# Nanobody swaps against a DUF1320 protein

A tyrosine on a helix of the target, a DUF1320 domain-containing protein from Geobacteraceae, lies where all three binding loops (CDRs) of this nanobody meet. Structures are modelled, and every verdict on binding comes from computation, not measurement.

Target: MYCTLEDIKKSRVQEARLIQLTDDADTGEVNEEAVNGAISDAGEMIDGFLRGRYPLPLNPVPGLIRTIALDLATYGIYGLKPEFELPKLVGDRYQTSTKLLMRIQDGKMDLYEKDEPAQVQASGGPAFIQGTSVFTEERLKNF

Starting nanobody: EVQLVESGGGLVQAGGSLRLSCVASGIELGLYVMAWYRQPPGNERDWVATIFLSRIRYADSVKGRFTVSRDNAKNTLYLQMNSLEPEDTATYYCWDKFHKIWGQGTLVTVSS

Predicted complex (target, then binder):
Amino acid sequence: MYCTLEDIKKSRVQEARLIQLTDDADTGEVNEEAVNGAISDAGEMIDGFLRGRYPLPLNPVPGLIRTIALDLATYGIYGLKPEFELPKLVGDRYQTSTKLLMRIQDGKMDLYEKDEPAQVQASGGPAFIQGTSVFTEERLKNF
Amino acid sequence: EVQLVESGGGLVQAGGSLRLSCVASGIELGLYVMAWYRQPPGNERDWVATIFLSRIRYADSVKGRFTVSRDNAKNTLYLQMNSLEPEDTATYYCWDKFHKIWGQGTLVTVSS
């Protein structure tokens, strides 16, 4: 996981709104399983973009990746609720975060500083695959 | 330019099954919230199901009978409809929530 339920509540979706978005059983509380499912999906999507370029799961988790995970999870929380229009900010953040993942996947942007040991130069696995990408069409089709 | 094209509708007897397809172009549909809606004759569009990544939600009226799936290699969304009832008669639409794009719809008629 690259972010937490508390991260969502603090910076993306207030608790009252999270209850509206996730409480299908009318318990009066946030459905934590639903939120954690969206967070898990966000992490799997991120891993899908980064597989073969970085050792996964990412450790340490870069601040940019946590921000991307928040944006993807928030999009998923709103998206699955047909009663709610997708807020413009949520949609804009999702689009921006997806574009950033594509730039990282394509090697046009690095997650770590160049002088960091091994991880910037790629781990023992991903570095030797610079002539081939493990993020293939086959892996994209299984999202 | 995002386009969604539904197909697979037709006439089927009650208790039967039918599989609808929605082919997308201009996007990778696996990266977006996609949904199925239906519009019964003379009625408003009703939500049927929504899919994003591994998560799927269904309307109570179809839960257990309908299944959504996705084939990212074909950029196609599916709706498998089992145990069809006359009240499932409707025009079925796929919808892209982010781009706010509807397909043209495909008619499903369930005879008793």

Numbering runs sequentially along each chain, without an antibody scheme. The tyrosine is the target's Tyr75, touched by the binder's Val33 (CDR1), Phe52 (CDR2) and Phe98 (CDR3). Each mutant is made from and compared with the template, the best design so far.

## G30R

With G30R in CDR1, would the binder hold the target more firmly? No, it is predicted to hold about as firmly. Neither glycine nor arginine makes a lasting target contact here, so the new charge apparently finds no partner. The template stays.

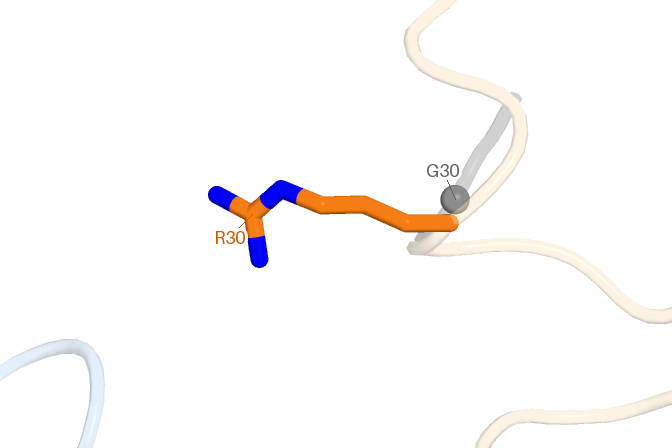
G30R, with no target residue near enough to draw; close-ups show old side chains gray, new ones orange and target residues blue. In every panel, a dashed line is a polar contact in that particular model; the text follows the consensus of the predictions, so the two can differ.

## L31S and L53V

True or false: with L31S and L53V, the binder binds less well. True, it is predicted to bind far less well, and both swaps are dropped. In CDR1, Leu31 rests on the target's Phe49 and makes a backbone hydrogen bond to Tyr94; serine only grazes Met45 and Tyr94. In CDR2, Val53 keeps the target's Asp41 but trades Met45 for Glu44. Lost hydrophobic packing may be responsible, though neither swap is tested alone.

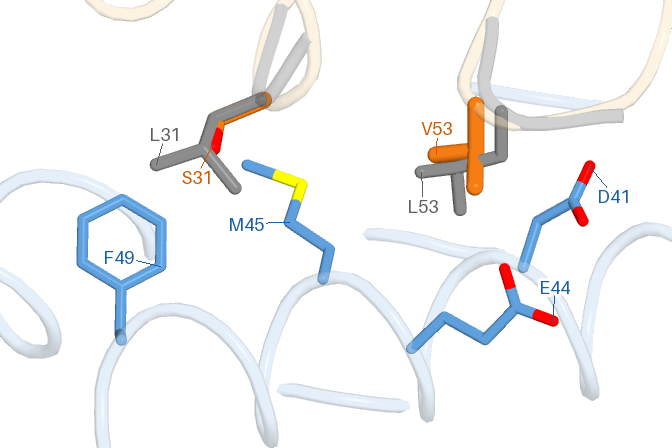
L31S and L53V near target Asp41, Glu44, Met45 and Phe49, with the old binder overlaid on the new pose.

## K97F

Up, down or flat: how does K97F in CDR3 affect predicted binding? Flat. Lys97 hydrogen-bonds to the target backbone at Tyr78, Gly79, Lys81 and Phe84. Phenylalanine instead lies against Tyr75, Tyr78, Gly79, Pro82 and Leu86, so packing seems to offset the missing bonds. The template keeps lysine.

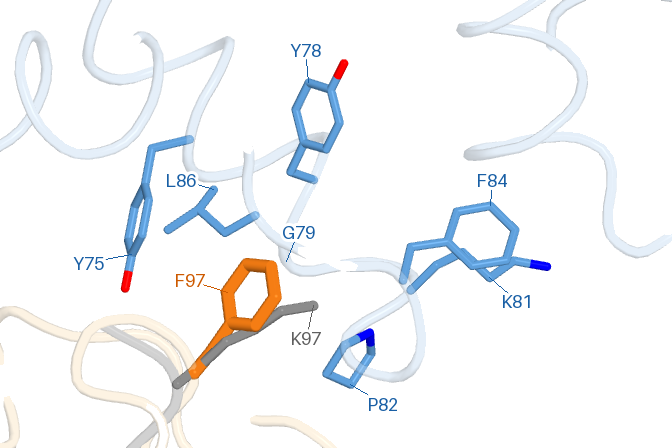
K97F beside target Tyr75, Tyr78, Gly79, Pro82 and Leu86.

## H99R

What is the call on H99R in CDR3: keep, cut or indifferent? Keep; predicted binding improves, making this the template. His99 has no stable contact, and arginine merely brushes the target's Gln95. The gain may be indirect: the binder's Lys100 now forms a salt bridge with Glu85, while its Lys97 reaches Glu85 and its Phe98 reaches Leu86.

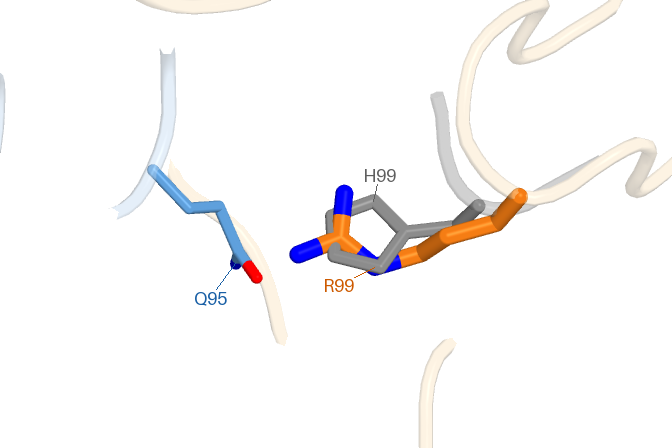
H99R near target Gln95.

## F98L

In the model, does F98L in CDR3 tighten or loosen the complex? It tightens it, and the mutant becomes the template. Leucine keeps the ring's contacts with the target's Leu86, Gly91 and Gln95 and adds Tyr75. A flexible, branched side chain may fit this hollow better than a flat ring.

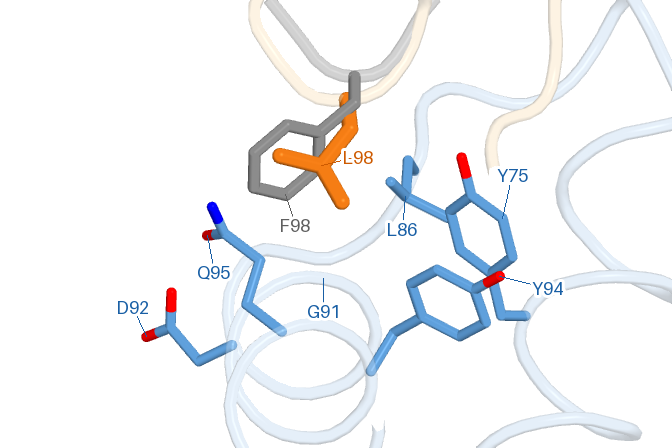
F98L among target Tyr75, Leu86, Gly91 and Gln95.

## K97R

Assume K97R is introduced. Is binding predicted to drop? Yes, so lysine stays. Arginine keeps the charge and bonds to the same stretch of target backbone, but no longer presses on Gly79. Elsewhere, the binder's Leu98 leaves Leu86, Ser54 loses a hydrogen bond to Asp41, and Arg57 switches its salt bridge from Asp24 to Glu83. The broader charged tip may unsettle the fit.

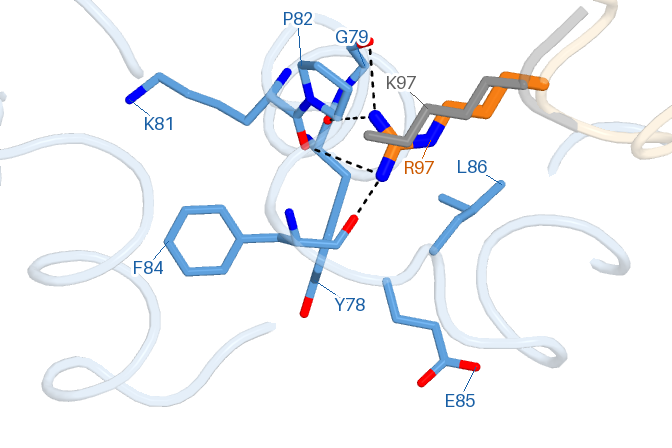
K97R beside the target stretch from Tyr78 to Leu86.

## L98V

With L98V, would the binder grip more firmly? No, the predicted grip is far weaker, and leucine stays. Valine touches the same target residues, Tyr75, Leu86, Gly91 and Gln95, so its contacts alone do not explain the drop. Being shorter, it may fill the space poorly. The binder's Leu53 also loses Met45, and Ser54 a hydrogen bond to Asp41.

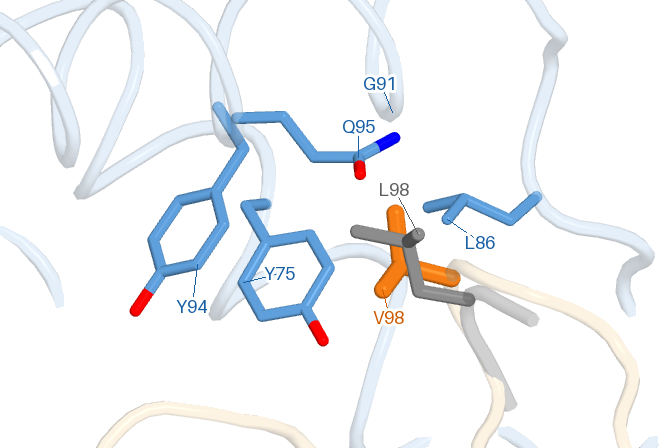
L98V among target Tyr75, Leu86, Gly91 and Gln95.

## F52S

True or false: F52S in CDR2 weakens binding. True, the predicted loss is large, and the swap is discarded. Phe52 nestles among the target's Tyr75, Gly76, Leu80 and Tyr94, whereas serine scarcely reaches Gly76. The binder's Thr50 and Arg55 also lose Leu80. A small polar side chain probably leaves this hydrophobic pocket empty.

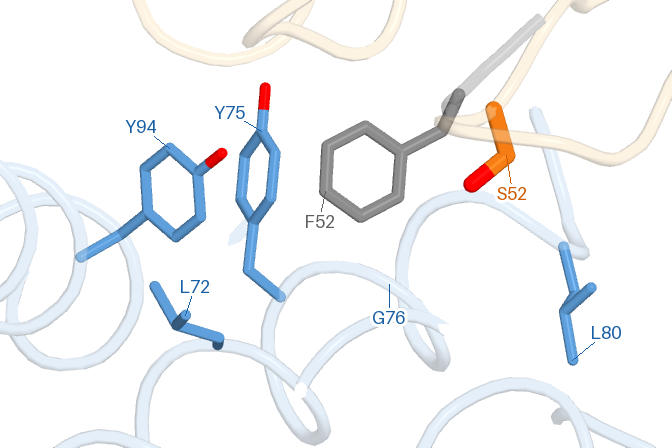
F52S facing target Tyr75, Gly76, Leu80 and Tyr94.

## L31Q

Does L31Q send predicted binding up, down or leave it flat? Flat, so the template is unchanged. Glutamine exchanges the target's Phe49 for Met45 and preserves the backbone hydrogen bond to Tyr94. This position seems to tolerate a polar side chain long enough to pack.

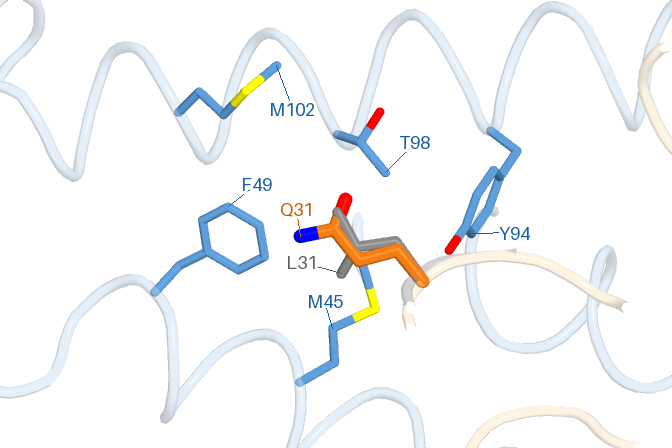
L31Q near target Met45, Phe49 and Tyr94.

## F52I

Keep, cut or indifferent on F52I? Cut; predicted binding is far worse. Isoleucine loses the ring's hold on the target's Tyr75 and Tyr94 and only skims Asp41, Gly76 and Leu80. The binder shifts, and its Leu31 and Val33 lose their backbone hydrogen bonds. Hydrophobicity alone appears insufficient here.

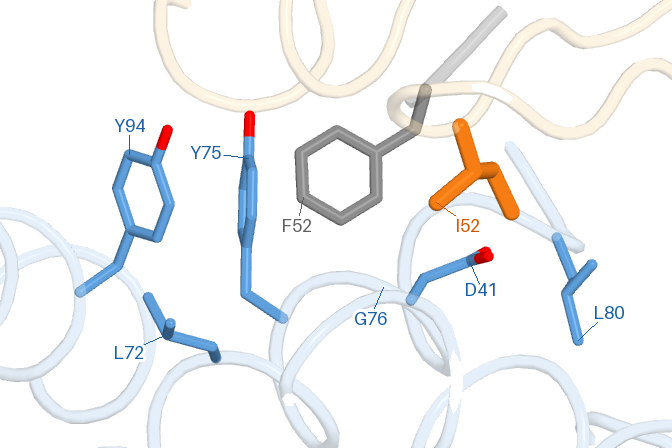
F52I near target Asp41, Tyr75, Gly76, Leu80 and Tyr94.

## L98A

Does L98A tighten or loosen the modelled complex? It loosens it greatly and is set aside. Alanine retains the target's Tyr75 but loses Leu86, Gly91 and Gln95. Together with valine, this suggests that the position needs leucine's reach.

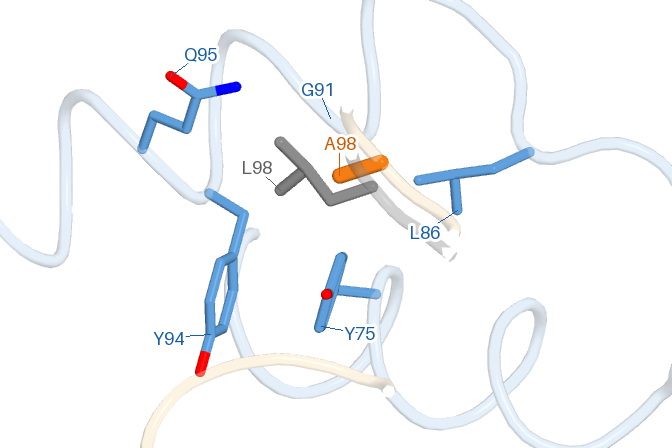
L98A facing target Tyr75, Leu86, Gly91 and Gln95.

## F52M

Suppose F52M is made. Is binding predicted to drop? Yes, sharply, so Phe52 remains. The model finds no reliable placement for this mutant, so methionine's contacts cannot be read. With serine and isoleucine also faring badly, the pocket probably favors a broad, rigid ring.

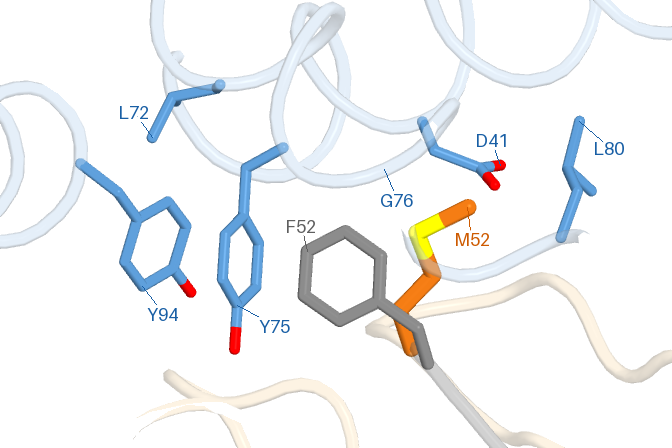
F52M with target Tyr75, Gly76, Leu80 and Tyr94.

## V33I and R55M

With V33I and R55M, would the binder hold on more firmly? Yes, it is predicted to, and this becomes the template. In CDR1, Ile33 preserves valine's backbone hydrogen bond to the target's Tyr75 and its packing on Tyr75 and Gly79. In CDR2, Arg55 lies along Gly37, Asp41 and Leu80, whereas methionine settles on Gly79 and Leu80. Extra nonpolar surface may suit this patch, but the credit cannot be divided between the swaps.

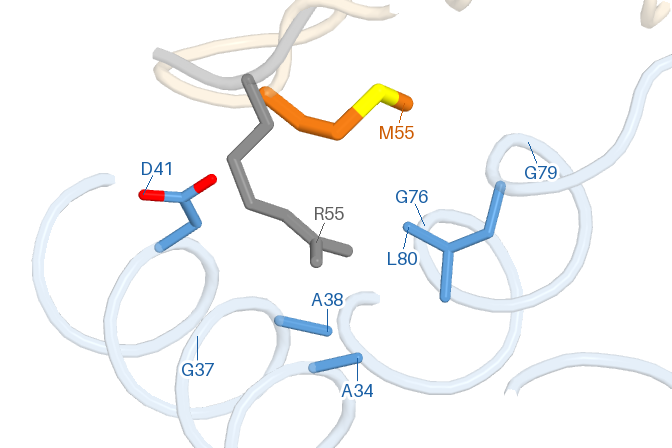
R55M near target Gly37, Asp41, Gly79 and Leu80.

## M55L and L98R

True or false: M55L with L98R reduces binding. True, by a wide predicted margin, and neither is kept. Leu55 touches the target's Gly79 and Leu80, as methionine does. Arg98 gains a salt bridge to Asp92 and hydrogen bonds to Gln95 and the Gly91 backbone, but loses Tyr75. Those bonds may not repay placing a charge in a partly hydrophobic hollow, although M55L could also contribute.

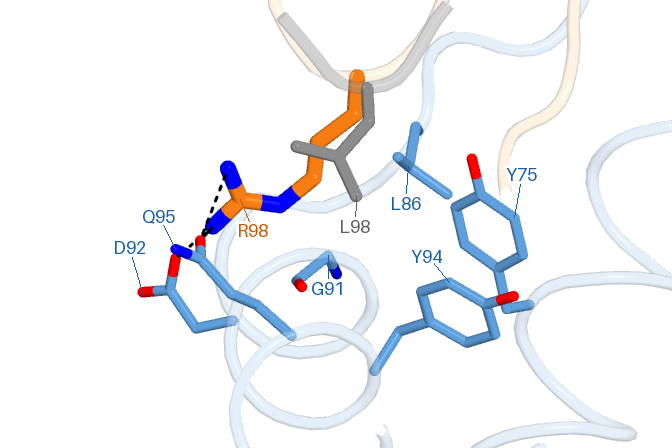
L98R among target Tyr75, Leu86, Gly91, Asp92 and Gln95.

## I33N and K100L

Up, down or flat for I33N with K100L? Far down in the prediction, so the template stands. Asn33 stays bonded to and packed against the target's Tyr75 but loses Gly79. In CDR3, Lys100 lightly touches Glu85, while leucine makes no lasting contact. Added polarity at 33, lost charge at 100, or both could be responsible.

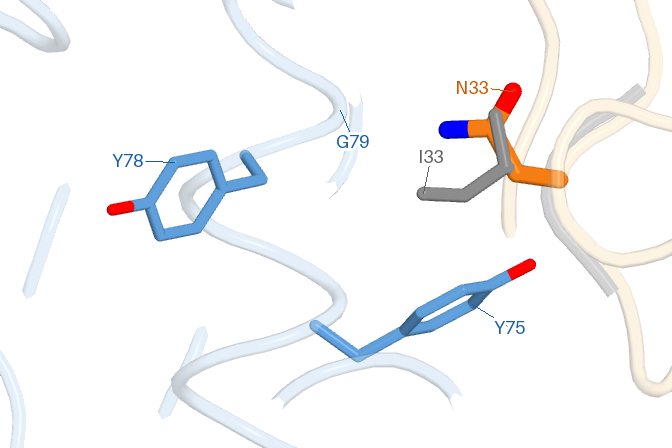
I33N beside target Tyr75, Tyr78 and Gly79.

## The resulting design

The best design carries V33I, R55M, F98L and H99R. It is predicted to bind far better than the start, with a confidently modelled interface.

Final nanobody: EVQLVESGGGLVQAGGSLRLSCVASGIELGLYIMAWYRQPPGNERDWVATIFLSMIRYADSVKGRFTVSRDNAKNTLYLQMNSLEPEDTATYYCWDKLRKIWGQGTLVTVSS

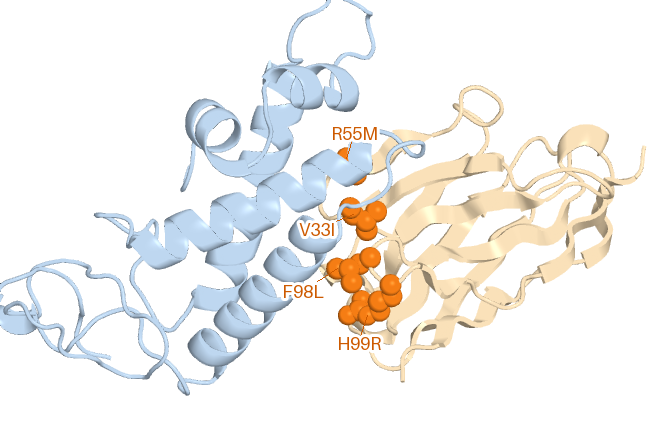
The final complex, with the target pale blue, the binder pale orange and side chains that differ from the start as orange spheres.

## What this target wants

The predictions favor a hydrophobic core around the target's Tyr75: the binder's Phe52 against Gly76 and Tyr94, and Leu98 against Leu86 and Gln95. Ile33 and Met55, favored as a pair, cover Gly79 and Leu80.

Around that core, the binder's Leu53 and Ser54 engage Asp41, and its Arg57 pairs with Asp24. Position 97 accepts lysine for backbone bonding or phenylalanine for packing, and 31 accepts leucine or glutamine. Arginine is favored over histidine at 99, despite little direct contact.

The predictions argue against serine, isoleucine or methionine at 52, side chains shorter than leucine at 98, and arginine at 97. They also disfavor the pairs L31S with L53V, M55L with L98R, and I33N with K100L.